The target was the bacterial peptide methionine sulfoxide reductase MsrA.

Target sequence: MEKEAIFAGGCFWCIEAAFVDMEGVLEVTSGYTDHYEAVKVVYDPDKVAYEKLLERFWQQIDPTDPNGQFADVGPQYRTAIFYADDAQKRAAEKSRDELDRSGKFEEPIVTEILPVGEFYPAEDYHQEYYRKNPTHYKLYKAGSGREGYIKKTWGKD

Starting nanobody, numbered sequentially along the chain: QVQLQESGGGLVQAGGSLRLSCAASGTIFSLGTSGWYRQAPGKERELVASINIAGLPWYADSVKGRFTISRDNAKNTVYLQMNSLKPEDTAVYYCAVYIKFGIGGLPPGYYWGQGTQVTVSS

This is the structural model for those sequences.
Amino acid sequence: MEKEAIFAGGCFWCIEAAFVDMEGVLEVTSGYTDHYEAVKVVYDPDKVAYEKLLERFWQQIDPTDPNGQFADVGPQYRTAIFYADDAQKRAAEKSRDELDRSGKFEEPIVTEILPVGEFYPAEDYHQEYYRKNPTHYKLYKAGSGREGYIKKTWGKD
Amino acid sequence: QVQLQESGGGLVQAGGSLRLSCAASGTIFSLGTSGWYRQAPGKERELVASINIAGLPWYADSVKGRFTISRDNAKNTVYLQMNSLKPEDTAVYYCAVYIKFGIGGLPPGYYWGQGTQVTVSS
């Protein structure tokens, strides 16, 4: 049976791209929940565990930034994990605690763990924007600092 | 180039209300997150309210419950209803839109208005 996971990690194009090619991920939709830019990931739990989605999510964000993500400042770009049930909540909390205790970051992890609310898909022209306007997307991706951060922190793009 | 123009500021007694308007010269508010910022003398500019493309608002704790942001895309206008005003709300209020990706042929970045003065007397 399909399950849903919702993440806010700053620019939803960047977070969408992180999940779209994972085995077991069936659909990724960019949108909004509360004030956040967010993505909704539909996945097959027999092919990919929620914990693997969490691992991928943590690798995309600066979880110590209380004001935004990289070049994007504002409450809509703050990080959060939205849980749909107690199992997701416990997994998210466990993953945050383990990351915090790992000593990987010098500042506390501020990513919020919140109950899922209503998710509003972005309008169709926002979906696939990186394909529709690749020159502007490439300039943003190169200049935002996210790619450089991921490589420095995790040793990969 | 799209320009933003604030109006509705002025002098008001504590406990009073004001409604700020931000009119745009072209389509912009459906393309990015809009916000109201304020800057009091000797302080840094701070975001007090924002409204995203989906129409969902955010408020700073200092104004939550007193201020309401809204948007009318047909009129290219964003509003800030300010109720129960306090002397601490005295500031120049600026509207802004953040365009993340150059959508609609607009260069990415912040688009700012010139500001409108709000003065709340005790």

No binding measurements were used here; every structure and outcome is a prediction.

The first round introduced N52F/G102L. With these mutations engineered into the binder, the target was predicted to find it a far looser partner. The binder's Asn52, in CDR2, had hydrogen-bonded to the backbone of the target's Asp34, while Gly102 in CDR3 only grazed the target's Tyr129 and His136. A phenylalanine side chain cannot make that bond, but the variant had no reliable pose, and the mutations' effects could not be separated. The starting design remained the incumbent.

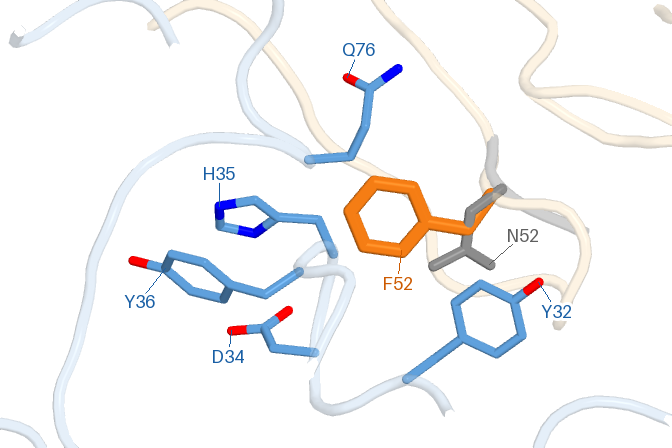
N52F laid onto the earlier pose near the target's Tyr32, Asp34 and His35, with the old side chain gray, the new one orange and target residues blue. Throughout, dashed lines are the polar contacts of just the one model drawn; the discussion ignores those that don't recur across predictions.

Next came T33I/Y98G, which sharply reduced predicted binding and was discarded. Thr33 in the binder's CDR1 had rested against the target's Gln76, and Tyr98 in CDR3 had hydrogen-bonded to the target's Asp72 and packed against Tyr77. Isoleucine removed a hydroxyl and glycine an entire side chain. Either loss could have mattered, and no dependable model of the complex emerged.

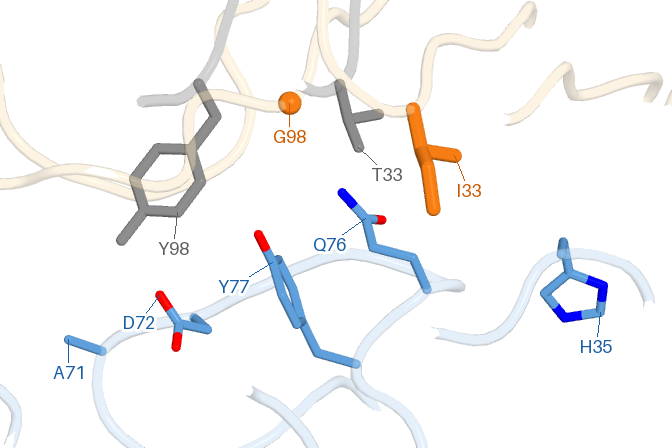
T33I/Y98G with the target's Asp72, Gln76 and Tyr77.

The third round tested K100H, which made the binder stick far less tightly in the prediction. Lys100 in CDR3 had formed a salt bridge with the target's Glu37. Histidine is shorter and mostly uncharged at neutral pH, so it probably could not replace that pairing. The binding position became uncertain, and lysine stayed.

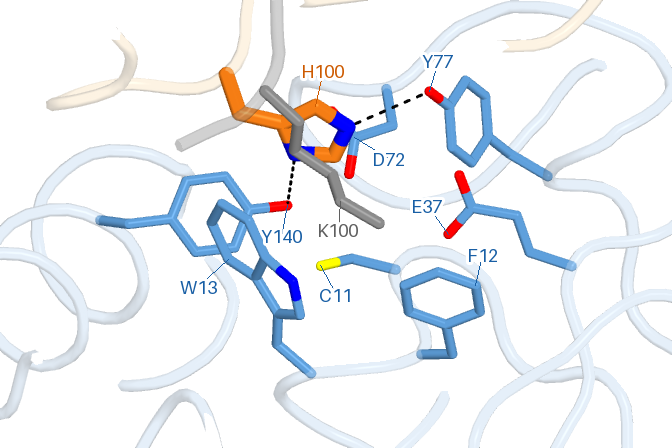
K100H with the target's Trp13, Glu37 and Tyr77.

For the L56H/K100H variant, the modelled interface bound much worse than the incumbent's. The binder's Leu56, in CDR2, had lain against the target's Asp34 and Tyr120. Since K100H alone had already cost a well-defined pose, the same result here revealed little about histidine at 56. Neither mutation was kept.

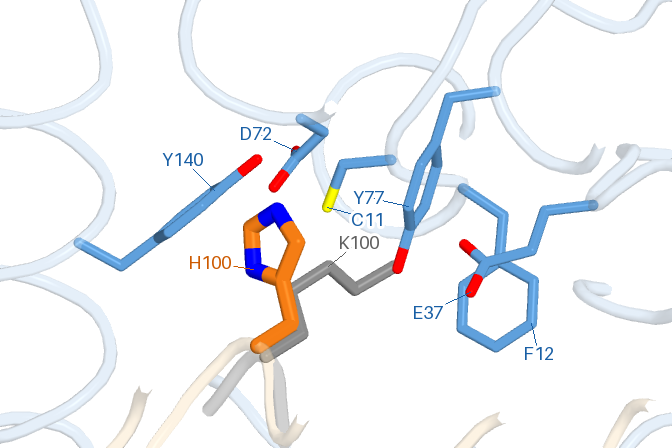
K100H laid onto the earlier pose near the target's Glu37, Asp72 and Tyr77.

The fifth round made Y98E, a variant expected to show far stronger binding than the incumbent. The binder's tyrosine had hydrogen-bonded to the target's Asp72 and packed on Tyr77. Glutamate kept the packing and hydrogen-bonded to Tyr77 instead, plausibly accepting from its phenolic hydroxyl. It also put a negative charge close to Asp72, which would ordinarily be repulsive, so the contacts did not fully explain the size of the gain. This variant became the incumbent.

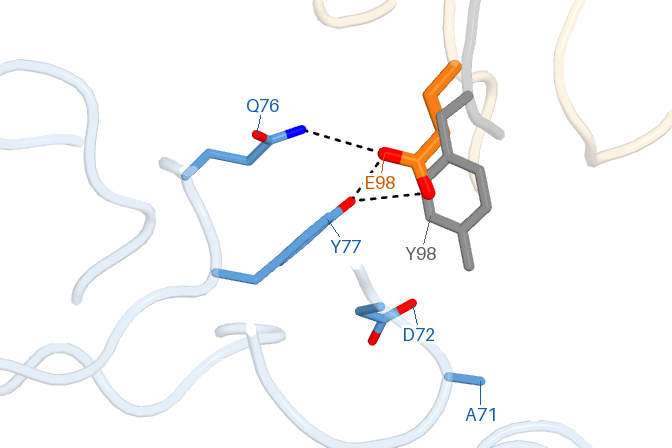
Y98E with the target's Asp72, Gln76 and Tyr77.

With N52H added, the target was predicted to find the binder a much looser partner. The variant could not be placed with confidence, and the mutation was dropped. Histidine can form hydrogen bonds, but its ring is bulkier than asparagine's amide and holds its donors differently. The bond to the target's Asp34 backbone therefore seemed to need a particular geometry as well as polarity.

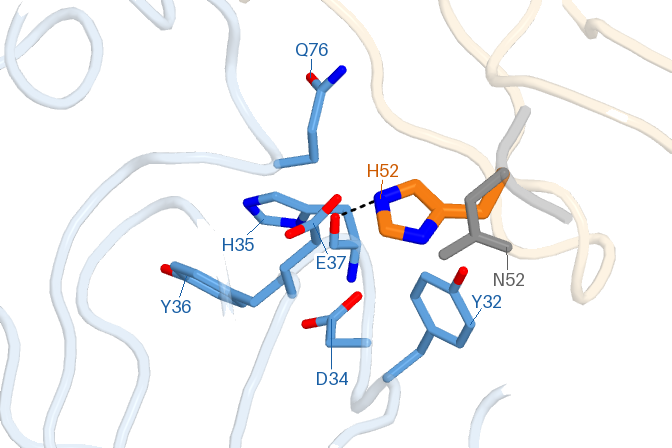
N52H with the target's Tyr32, Asp34 and His35.

The seventh round combined N52Y/I103Q, which greatly reduced computed binding. Tyrosine put another ring in place of the asparagine that bonded to the target's Asp34, while glutamine made polar a CDR3 side chain that had packed against the target's Tyr125. Both were plausible liabilities, but the pose was too uncertain to interpret. The incumbent stood.

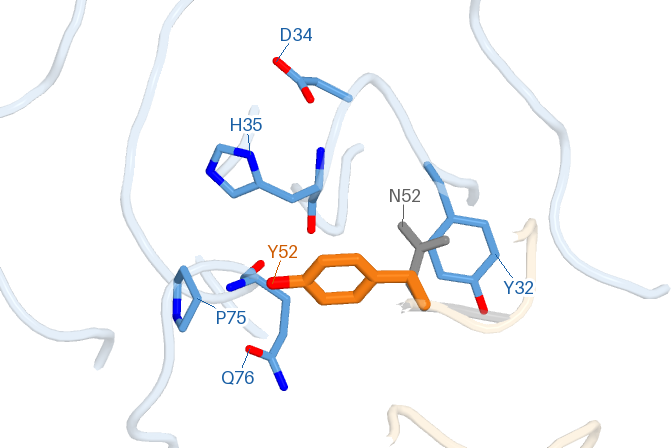
N52Y laid onto the earlier pose near the target's Tyr32, Asp34 and His35.

I53F/K100N/Y110I followed, and was predicted to make the binder stick much less tightly. The binder's Ile53 (CDR2) and Tyr110 (CDR3) had only brushed the target's Tyr32 and Val73, respectively, whereas Lys100 had paired with Glu37 and packed on Tyr77. Short, neutral asparagine could not form that salt bridge, making it a likely culprit, though not an isolated one. No trustworthy pose resulted, and all three mutations were dropped.

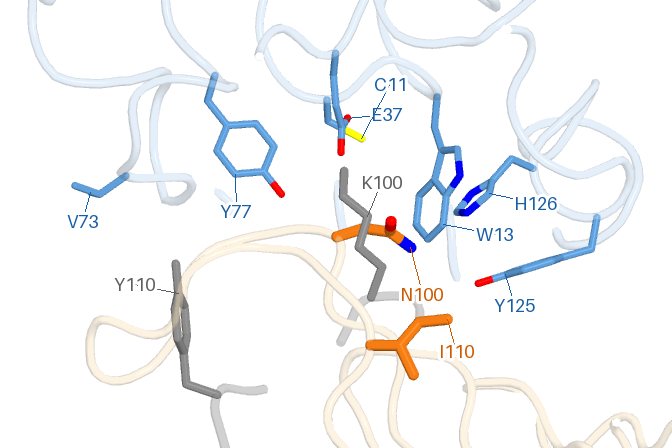
K100N/Y110I with the target's Glu37, Val73 and Tyr77.

For S50G, in the ninth round, the interface was computed to bind worse. Ser50 in the binder's CDR2 had made only glancing contact with the target's Pro75, and glycine made none that persisted. Elsewhere, the binder's Phe101 left the target's Tyr140 and gained packing against Tyr125 and His126. So small a direct loss hardly explained the result; serine may have helped support the binder's own structure. It was retained.

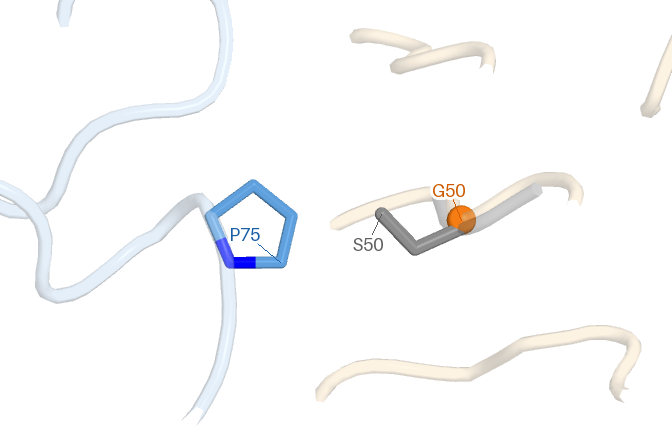
S50G with the target's Pro75.

The A54W/K100W/F101L variant was expected to bind far more weakly than the incumbent. The binder's Ala54, in CDR2, had nestled against the target's Tyr32 and Tyr120, and Phe101, in CDR3, against Trp13 and Tyr140. The mutations added considerable bulk at 54, removed the charge that paired with the target's Glu37, and took away an aromatic ring at 101. Any of these could have contributed. The variant lacked a credible pose and was set aside.

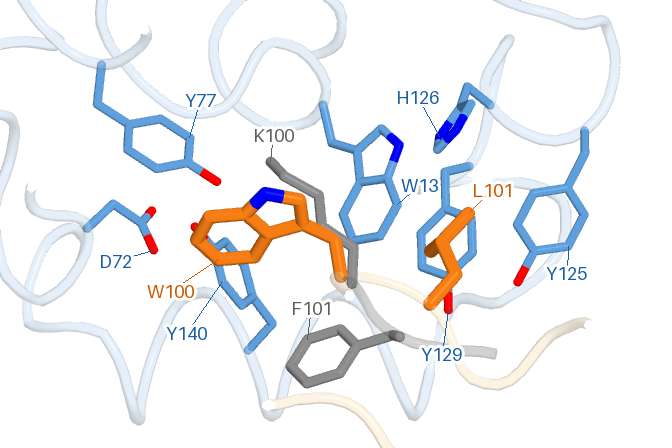
K100W/F101L laid onto the earlier pose near the target's Trp13, Tyr77 and Tyr140.

The eleventh round brought T33M/L56G/Y110F, after which the target was again predicted to find the binder a far looser partner. In the incumbent, Thr33 and Tyr110 only skimmed the target's Gln76 and Val73, but Leu56 packed against Asp34 and Tyr120. Stripping away that leucine side chain was the most obvious loss, although the unresolved pose and accompanying mutations left the cause open. None was carried forward.

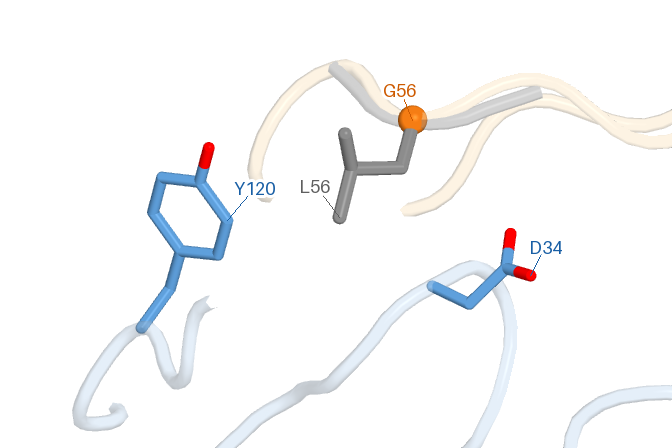
L56G laid onto the earlier pose near the target's Asp34 and Tyr120.

Then came T33L/I53L/E98P, which cut modelled binding severely and was rejected. The binder's Thr33 and Ile53 had been marginal contacts, with the target's Gln76 and Tyr32 respectively. Proline at 98 could not reproduce glutamate's hydrogen bond to the target's Tyr77, and may have distorted the base of CDR3. With three mutations and no settled binding position, that remained an inference.

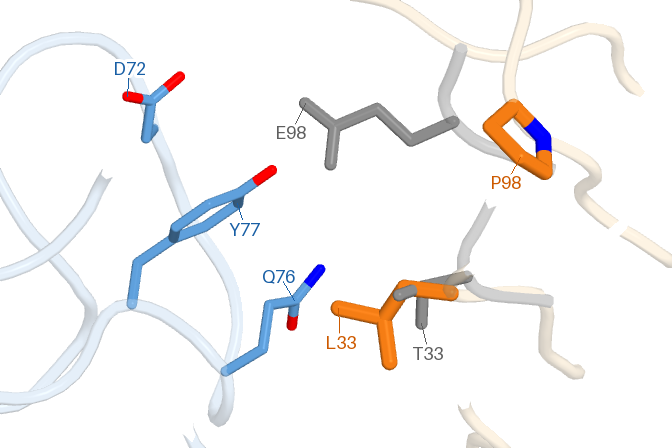
E98P/T33L laid onto the earlier pose near the target's Asp72, Gln76 and Tyr77.

The thirteenth round paired I53P/G102L, which made the binder stick more tightly in the prediction. Pro53 packed against the target's Tyr32, which isoleucine had merely grazed, and the binder's Asn52 gained packing on the same ring. Leu102 reached the target's His136, where glycine had offered no steady contact. Proline rings often sit well against aromatic faces, and both mutations may have restrained their loops, but the credit could not be divided. G102L's success in this pairing also cast suspicion on N52F for the first round's loss. This variant became the incumbent.

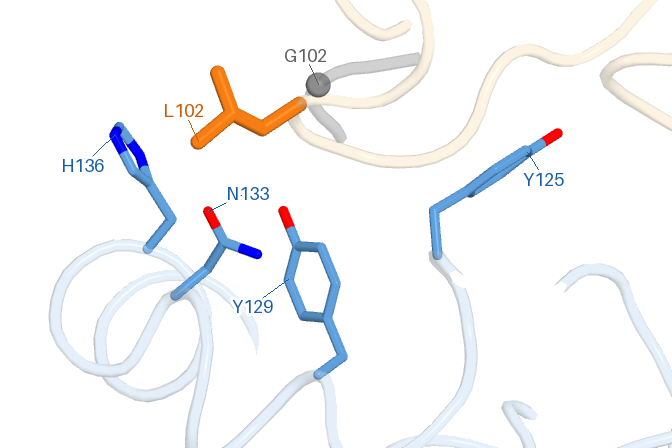
G102L with the target's Tyr125, Tyr129 and His136.

For A54P/L102Y/I103P, the modelled interface bound better than the incumbent's. Pro54 kept alanine's packing against the target's Tyr32 and Tyr120, and Pro103 kept isoleucine's against Tyr125. Tyr102 also packed on the target's Tyr125, whereas leucine had met His136, and the binder's Asn52 lost its packing on Tyr32. Stiffer loops and a new aromatic pairing might account for the gain, though no mutation was tested alone. All three entered the incumbent.

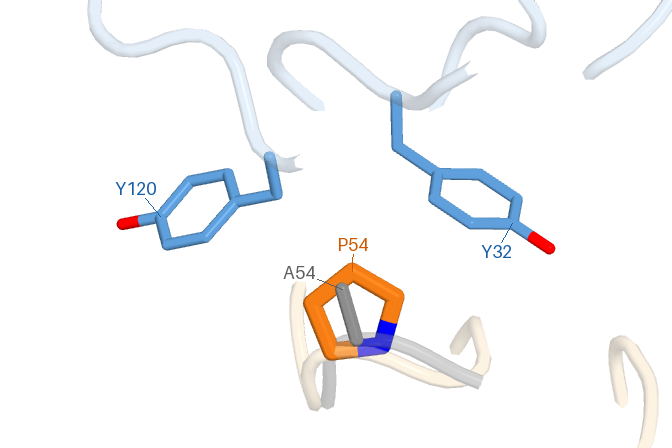
A54P with the target's Tyr32 and Tyr120.

The fifteenth round tried N52Q/P103L, a variant expected to show far weaker binding than the incumbent. Gln52, one methylene longer than asparagine, hydrogen-bonded to the backbone of the target's His35 instead of Asp34, and packed against Tyr32 and His35. Leu103 scarcely reached the target's Tyr125, and the binder's Tyr102 lost its packing there. New contacts from the binder's Leu56 to Tyr32 and from Lys100 to Tyr140 evidently did not compensate. The shifted bond, the loosened hold on Tyr125, or both could have been responsible, and the incumbent was kept.

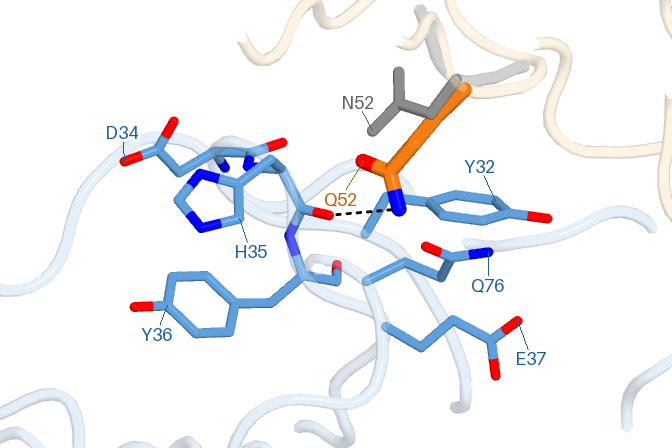
N52Q with the target's Tyr32, Asp34 and His35.

The best design overall was thus the fourteenth round's, carrying I53P/A54P/Y98E/G102Y/I103P. It was predicted to bind far better than the starting nanobody, through a confidently modelled interface.

Final sequence: QVQLQESGGGLVQAGGSLRLSCAASGTIFSLGTSGWYRQAPGKERELVASINPPGLPWYADSVKGRFTISRDNAKNTVYLQMNSLKPEDTAVYYCAVEIKFYPGGLPPGYYWGQGTQVTVSS

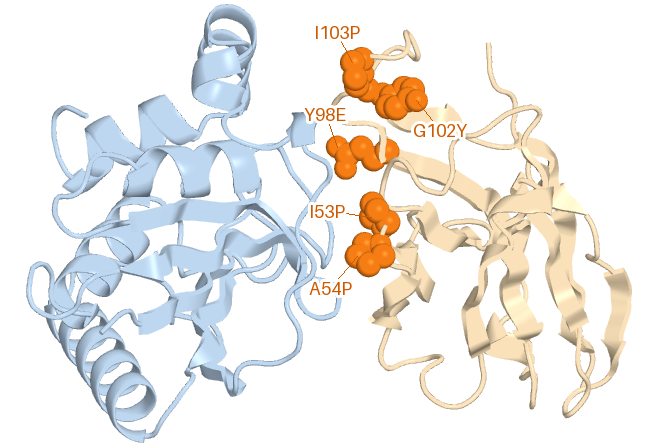
The final complex, with the target pale blue, the binder pale orange and side chains that differ from the start shown as orange spheres.

For this target, the predictions favored a few precisely placed polar groups amid ring-to-ring packing. The binder's Asn52 bonded to the target's Asp34 backbone, Lys100 paired with Glu37, and Glu98 bonded to Tyr77 despite the nearby Asp72. Compact prolines at binder positions 53 and 54 suited the target's Tyr32 and Tyr120 patch, while Phe101, Tyr102 and Pro103 gathered on Tyr125, with Phe101 also meeting Trp13 and Tyr129. The binder's Thr33, Leu47, Leu56 and Trp58 completed the packing against the target's Asp34, His35, Pro75, Gln76 and Tyr120.

The predictions argued most consistently against anything larger than asparagine at 52 and against giving up the long, positively charged lysine at 100. They also disfavored glycine at 50. Larger hydrophobic residues at 33, glycine at 56, and glycine or proline at 98 appeared only in combinations that fared poorly, so the case against them was less certain.